Designing a minibinder against UPF0102 protein SAMN05216203_2592 from Gammaproteobacteria

Target sequence: MDAREGSQRKPAQGPTSKAVGNHAEAVAARYLQSKGVTITDRNVYSRGGEIDLIGRDGDTLVFFEVRFRKSGSLTDGAESIGWRKQQRLLRAATYYLHRHQLWNCNCRIDVIAIAPGDTSKYRVRWIRNAIQATT

Starting binder sequence: SELERLKDRLNAMKLRLFLDEGFLEYLKNKRRRIRKRKRGSSRSDREEFERISKEIEKIEKAIKEVKKRIKRAEKRIKRVEAENGGGEEE

Predicted structure:
């Protein structure tokens, strides 16, 4: 039993932060689906890491990190993932691939950056290959 | 463009290789720790050792295959770049 909640949900940070995170993820999923991505998993928790969304973009398995900004441009450091988070994503992706016996697919780690738009719509930016093997 | 797509696919292959090599190292370390346990080891230790060894073989095979694909992709990219560079006359 989880001492905090007894459920599979993320630890609460506060109702506003949790509600915003859930909504941003749903926006990202709908956006990706409209672009032809098949979403295969959500909110994957594994040892040492968390993955917001997982999908297939053609024959490539893609691990998505969803980032939400309340205001401002999608072009600044909000799309940048800190080193520690990068290592957690790499570890989580590794465990996912091997737990599911996915031996023959290429993979990417992408960022979906989301900010409020002019109306009720959101501005969404898809940053492909946000984490590369050069680290 | 064709070149951009080829480079994107190469990047995806390289990330896959990086993750597989990391997991291979993790498994080898795990197997090494089982071997360091005192002898008289349980049947479960030997079974775990064999299980990990089989997984290592699978990953080593996958690594060999993705390295072949990377070499072919790099060769194709180099050829396409040379055609564009030869087409500098272009």
């Amino acid at each position: 039993m989880d001492a905090r909640e007894g459920s599979q949900r993320k630890p609460a940070q506060g109702p506003t932060s949790k509600a915003v995170g859930n909504h941003a993820e749903a926006v990202a999923a709908r956006y990706l689906q409209s672009k032809g991505v098949t979403i295969t998993d959500r909110n994957v928790y594994s040892r040492g890491g968390e993955i917001d969304l997982i999908g297939r973009d053609g024959d490539t398995l893609v691990f998505f990190e969803v980032r939400f900004r309340k205001s401002g441009s999608l072009t600044d450091g909000a799309e940048s993932i800190g080193w520690r988070k990068q290592q957690r994503l790499l570890r989580a992706a590794t465990y996912y691939l091997h737990r599911h016996q996915l031996w023959n697919c290429n993979c990417r780690i992408d960022v979906i950056a989301i900010a409020p738009g002019d109306t009720s719509k959101y501005r969404v930016r898809w940053i492909r290959n946000a984490i590369q093997a050069t680290t | 463009s064709e070149l951009e797509r080829l480079k994107d696919r190469l990047n995806a292959m390289k990330l896959r290789l990086f993750l597989d090599e990391g997991f291979l190292e993790y498994l080898k370390n795990k197997r090494r720790r089982i071997r360091k346990r005192k002898r008289g080891s349980s049947r479960s230790d030997r079974e775990e050792f064999e299980r990990i060894s089989k997984e290592i073989e699978k990953i080593e095979k996958a690594i060999k295959e993705v390295k072949k694909r990377i070499k072919r992709a790099e060769k194709r990219i180099k050829r396409v770049e040379a055609e564009n560079g030869g087409g500098e006359e272009e």

All structures and binding outcomes here are computed predictions, and none has been measured.

What does R16→Q do in the binder's first helix?

Result: The design is predicted to bind more tightly and becomes the baseline. Arginine packed against target L97, W103 and C107 and hydrogen-bonded to the backbone of L102 and C105. Glutamine bonds to the backbone of L102 and W103 and rests against C105 and C107. Binder A12 gains a backbone hydrogen bond with target C107 and binder L19 reaches target L97, although binder D20 loses its bond to target H98. The shorter, neutral side chain may let the helix settle closer.

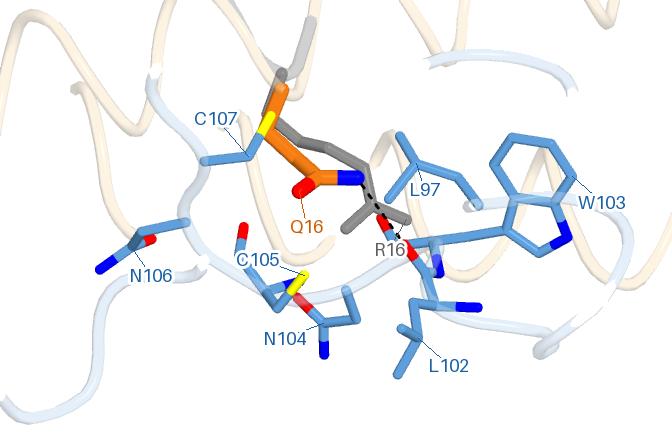
R16→Q near target L97 and L102 through C107, with the old side chain gray, the new one orange and target residues blue. Throughout, dashed lines are the polar contacts of just the one model drawn; the text counts only contacts that most of the models share.

How does A62→K fare in the binder's second helix?

Result: It scores far below the baseline. Alanine sat against target W103 and N104, whereas the lysine design cannot be placed reliably on the target. A long side chain probably has no room here.

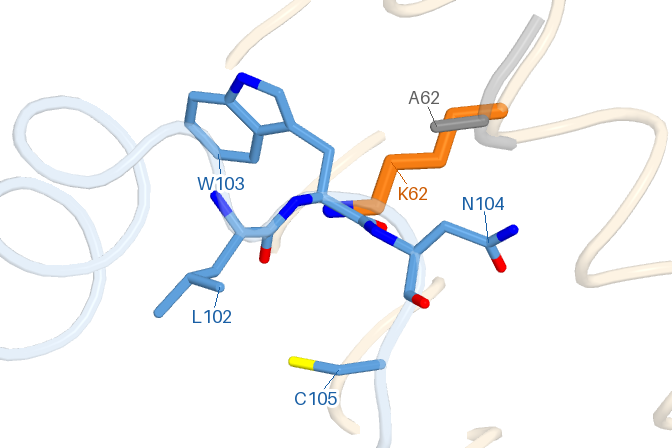
A62→K, laid onto the earlier design's pose, beside target L102 through C105.

What follows from A12→G in the binder's first helix?

Result: The calculation strongly disfavors it. Alanine packed against target N106 and C107 and made a backbone hydrogen bond with C107. With glycine, the binding arrangement is uncertain. Losing the methyl group may both remove packing and loosen the helix.

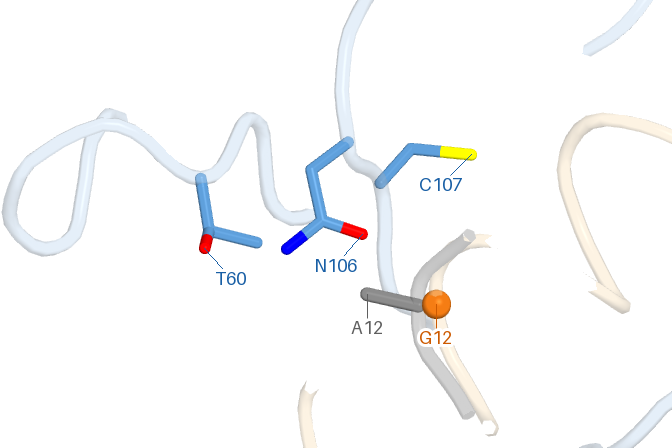
A12→G with target T60, N106 and C107.

And F23→W, farther along that helix?

Result: Predicted binding is about the same, so phenylalanine stays. Its ring lies against target T94, H98 and W103. Tryptophan keeps these partners and adds Y95, while binder V66 loses touch with target N104. Either aromatic seems to suit this patch.

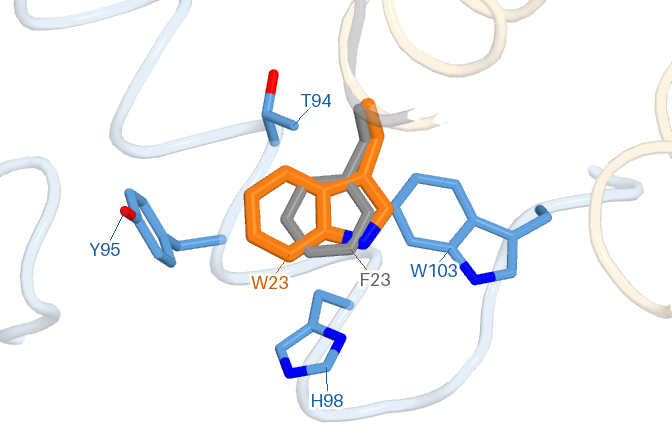
F23→W with target T94, Y95, H98 and W103.

Does K14→Q in the binder's first helix change anything?

Result: It scores about level with the baseline and is not kept. Lysine and glutamine both only graze target A133, so the charge probably matters little.

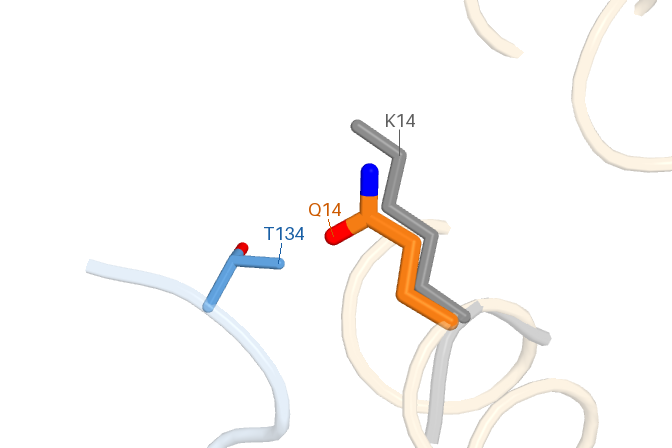
K14→Q near target T134.

What happens with E55→D in the binder's second helix?

Result: The mutation is predicted to impair binding severely. Glutamate hydrogen-bonded to target H98, while aspartate merely brushes W103. Binder A62 also loses contact with target N104, and binder R69 loses its bond to the backbone of target C105. The charge is unchanged, which suggests that reach is what counts.

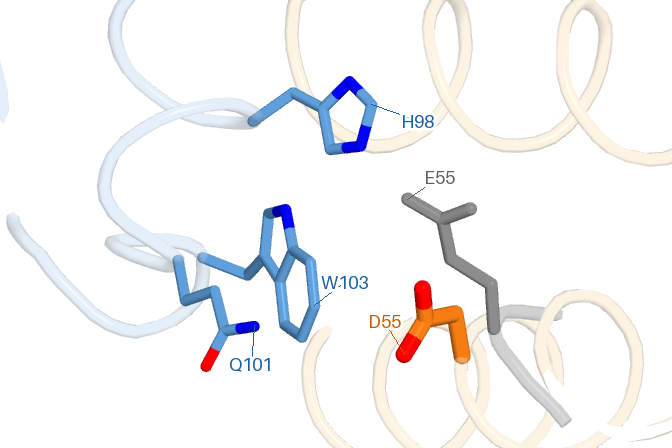
E55→D with target H98, Q101 and W103.

How does N11→A in the binder's first helix compare?

Result: The calculation has no clear preference, and asparagine stays. Both side chains make only glancing contact with target N129 and Q132. Binder A12 loses its packing on target N106 and its backbone bond with C107, and the contacts do not explain why this costs so little.

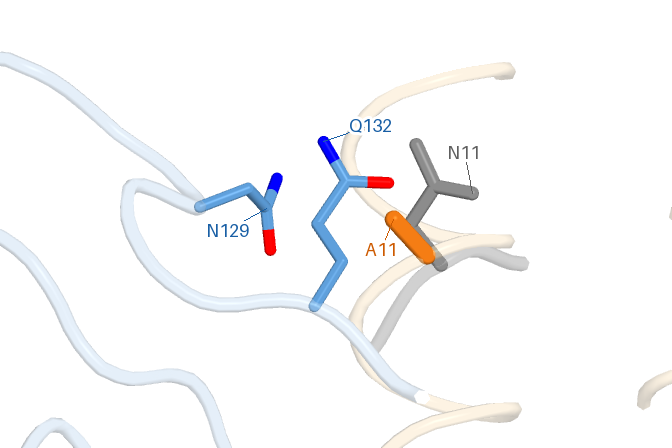
N11→A with target N129 and Q132.

What about A62→L in the binder's second helix?

Result: It underperforms badly in silico. Alanine's fit against target W103 and N104 gives way to a complex that cannot be modelled with confidence. Leucine is uncharged yet fares like lysine, pointing to size as the problem.

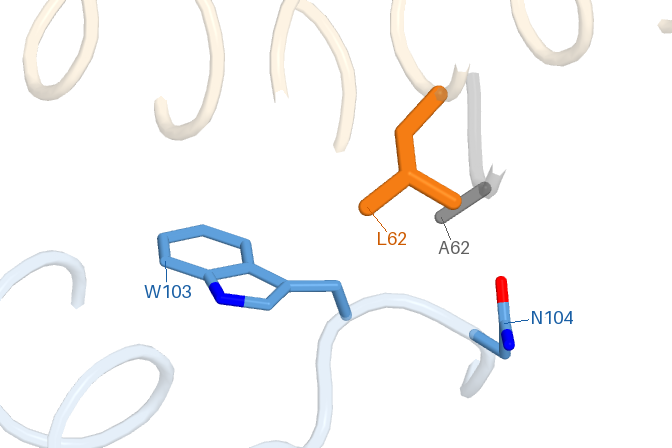
A62→L with target W103 and N104.

What is the effect of L15→E in the binder's first helix?

Result: The design is predicted to bind much more weakly. Leucine lay along the target strand at C107, R108 and I109, and the glutamate design finds no dependable position. Burying a charge where a hydrophobic side chain packed is likely to be costly.

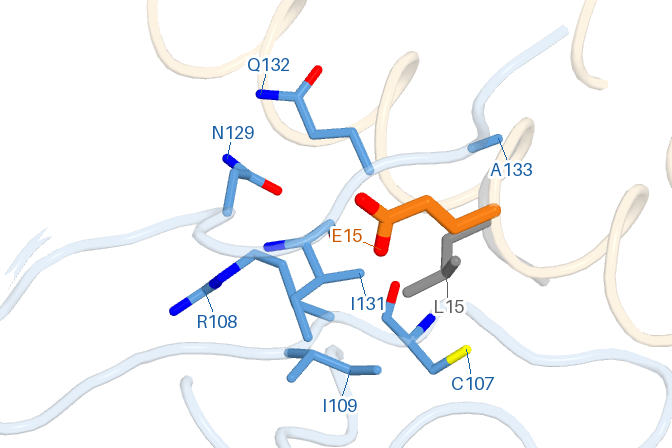
L15→E, laid onto the earlier design's pose, with target C107 through I109, N129 and I131 through A133.

Where does D20→Y, also in the first helix, leave the binder?

Result: It scores far below the baseline. Aspartate rested on target W103, but with tyrosine the prediction settles on no clear arrangement. The large ring may crowd W103 and hold the helix away.

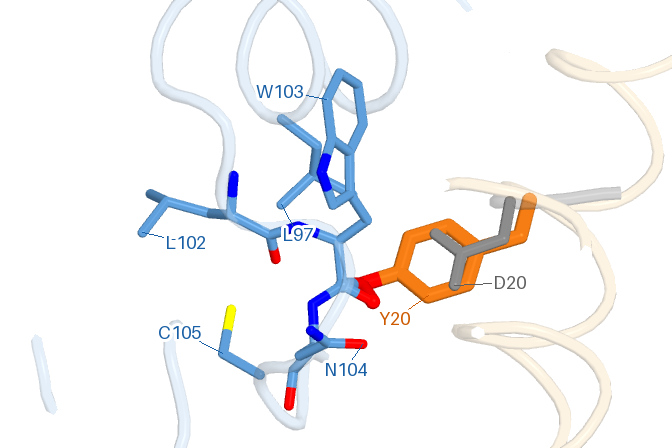
D20→Y with target L97 and L102 through C105.

How does I59→Y play out in the binder's second helix?

Result: The calculation disfavors it. Like isoleucine, tyrosine packs against target W103, and it adds a hydrogen bond to H98. Binder K58 also meets target W103, but binder F23 loses that contact and binder A62 loses target N104. The new bond apparently does not make up for the disturbed packing.

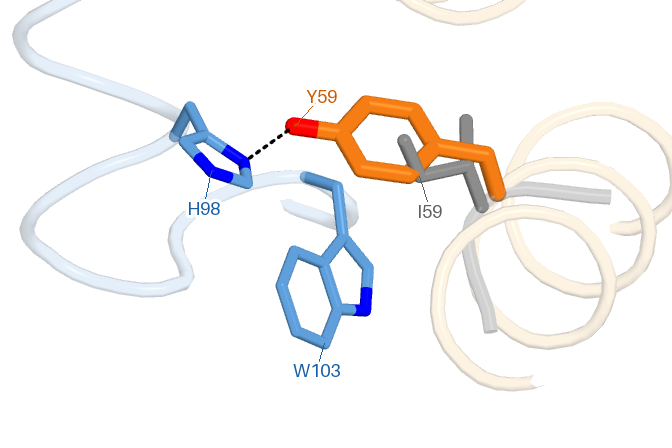
I59→Y with target H98 and W103.

What does Q16→D do in the binder's first helix?

Result: Predicted binding becomes far weaker. Glutamine bonded to the backbone of target L102 and W103, whereas the aspartate design has no trustworthy placement. Glutamine and arginine can both donate hydrogen bonds to backbone carbonyls. Aspartate cannot, and its negative charge may be repelled by them.

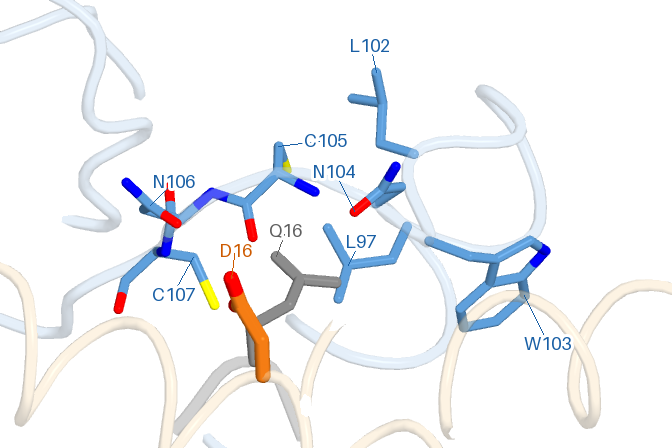
Q16→D, laid onto the earlier design's pose, with target L97 and L102 through C107.

And R69→Y in the binder's second helix?

Result: It underperforms the baseline by a wide margin in silico. Arginine hydrogen-bonded to target N104, N106 and the backbone of C105. With tyrosine, the complex is too uncertain to read. A rigid ring probably cannot replace arginine's flexible reach and hydrogen-bond donors.

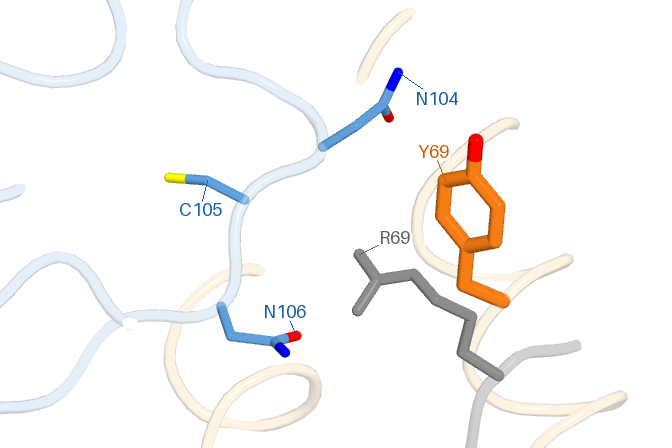
R69→Y with target N104, C105 and N106.

Does D8→Q in the binder's first helix make a difference?

Result: The calculation strongly disfavors it. Aspartate hydrogen-bonded to target N129, while glutamine finds no lasting partner, and binder A62 loses target N104. The short carboxylate may help anchor this end of the helix.

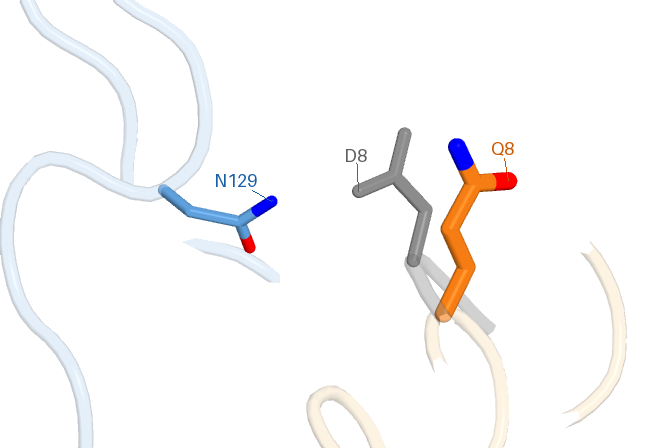
D8→Q with target N129.

How does A62→E fare in the binder's second helix?

Result: It is predicted to impair binding severely. Alanine's packing on target W103 and N104 again gives way to an uncertain complex. Positive, hydrophobic and negative replacements have all fared alike, which strengthens the inference that space is tight.

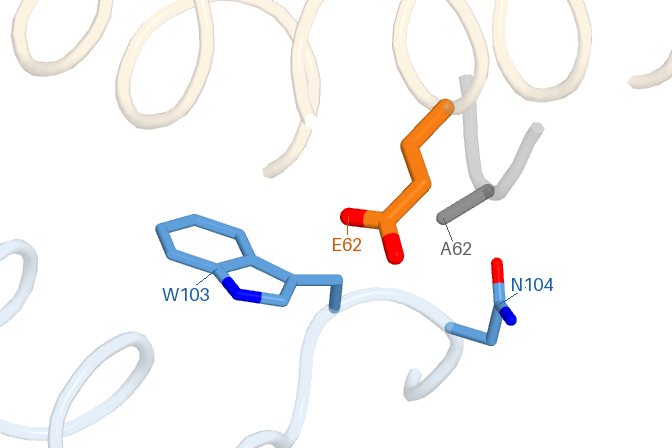
A62→E with target W103 and N104.

What happens with D20→A in the binder's first helix?

Result: The design outperforms the baseline in silico and replaces it, carrying R16→Q along. Alanine rests on target W103 as aspartate did. Binder Q16 trades its backbone bond with target L102 for one with N106, and packs on N106 in place of C107. Binder E55 gains packing on target H98. A small, uncharged side chain plausibly sits more comfortably against the tryptophan ring.

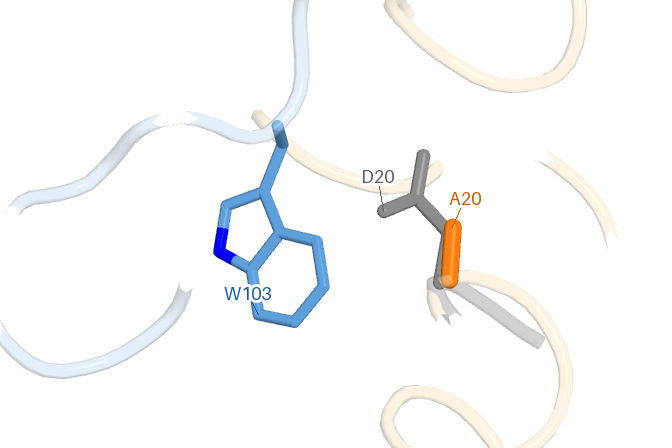
D20→A with target W103.

What follows from L17→K in the binder's first helix?

Result: Predicted binding is essentially unchanged, so leucine stays. Neither side chain makes persistent contact with the target, which probably explains the tolerance, even though binder A62 loses target N104.

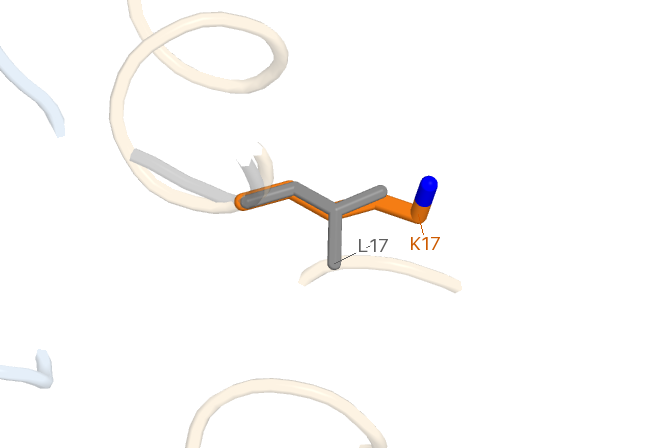
L17→K, with no target residue close enough to be drawn.

How does the binder's A12→G fare on the baseline that now includes D20→A?

Result: It scores below the baseline. Alanine packed against target N106, C107 and R108, with a backbone bond to C107. Glycine loses that bond and only skims those residues and N129. The drop is milder than before, but again suggests that the methyl group helps seat the helix.

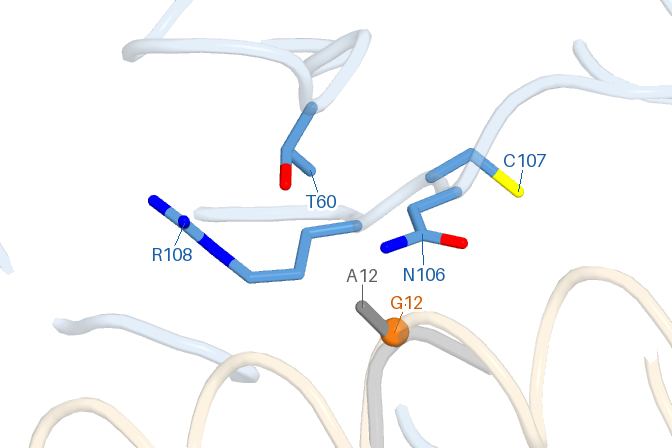
A12→G with target T60, N106, C107 and R108.

What does A20→V do in the binder's first helix?

Result: The design is predicted to bind more weakly. Valine still packs on target W103, and binder Q16 gains contact with target N104. However, binder E55 loses its packing on target H98 and its hydrogen bonds to Q101 and W103. Together with aspartate and tyrosine, this suggests that anything larger than alanine fits less well.

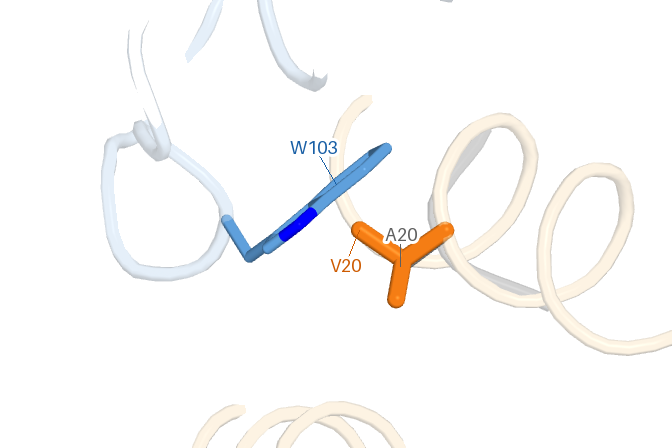
A20→V with target W103.

The best design overall carries R16→Q and D20→A. It is predicted to bind much more tightly than the starting binder, with a confidently modelled interface.

Final binder sequence: SELERLKDRLNAMKLQLFLAEGFLEYLKNKRRRIRKRKRGSSRSDREEFERISKEIEKIEKAIKEVKKRIKRAEKRIKRVEAENGGGEEE

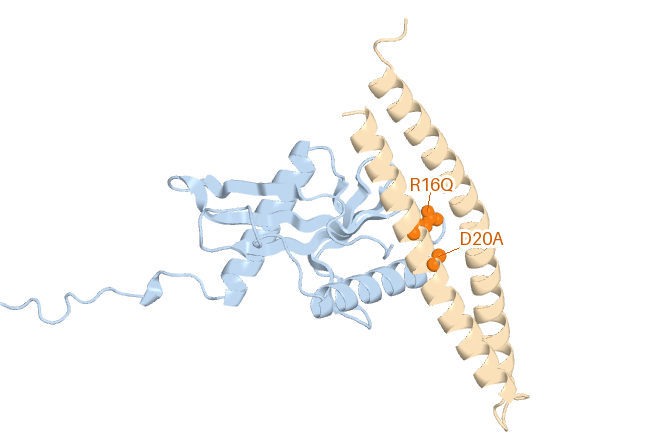
The final complex, with the target pale blue, the binder pale orange and the side chains that differ from the start as orange spheres.

The predictions favor a binder whose two helices fit closely around target W103 and its loop. Alanine is preferred at binder positions 20 and 62, beside W103, and at position 12, against target N106 through R108. Position 16 favors glutamine, a neutral donor to the loop's backbone. The packing calls for hydrophobic L15 on target C107 through I109, aliphatic I59 on W103, and phenylalanine or tryptophan at position 23 against T94 through H98. Binder L19 also covers target L90 and L97, and binder R9 forms a salt bridge with target D59, though neither was varied.

Among the polar positions, the calculation favors D8 for target N129 and the full length of E55 for target H98, Q101 and W103. It also prefers R69, which bonded to the target loop in an earlier baseline, to tyrosine. Binder positions 11, 14 and 17 tolerate the mutations tried. The predictions argue against bulk at positions 20 and 62, tyrosine at 59, glycine at 12, acidic side chains at 15 and 16, and a shortened side chain at 55.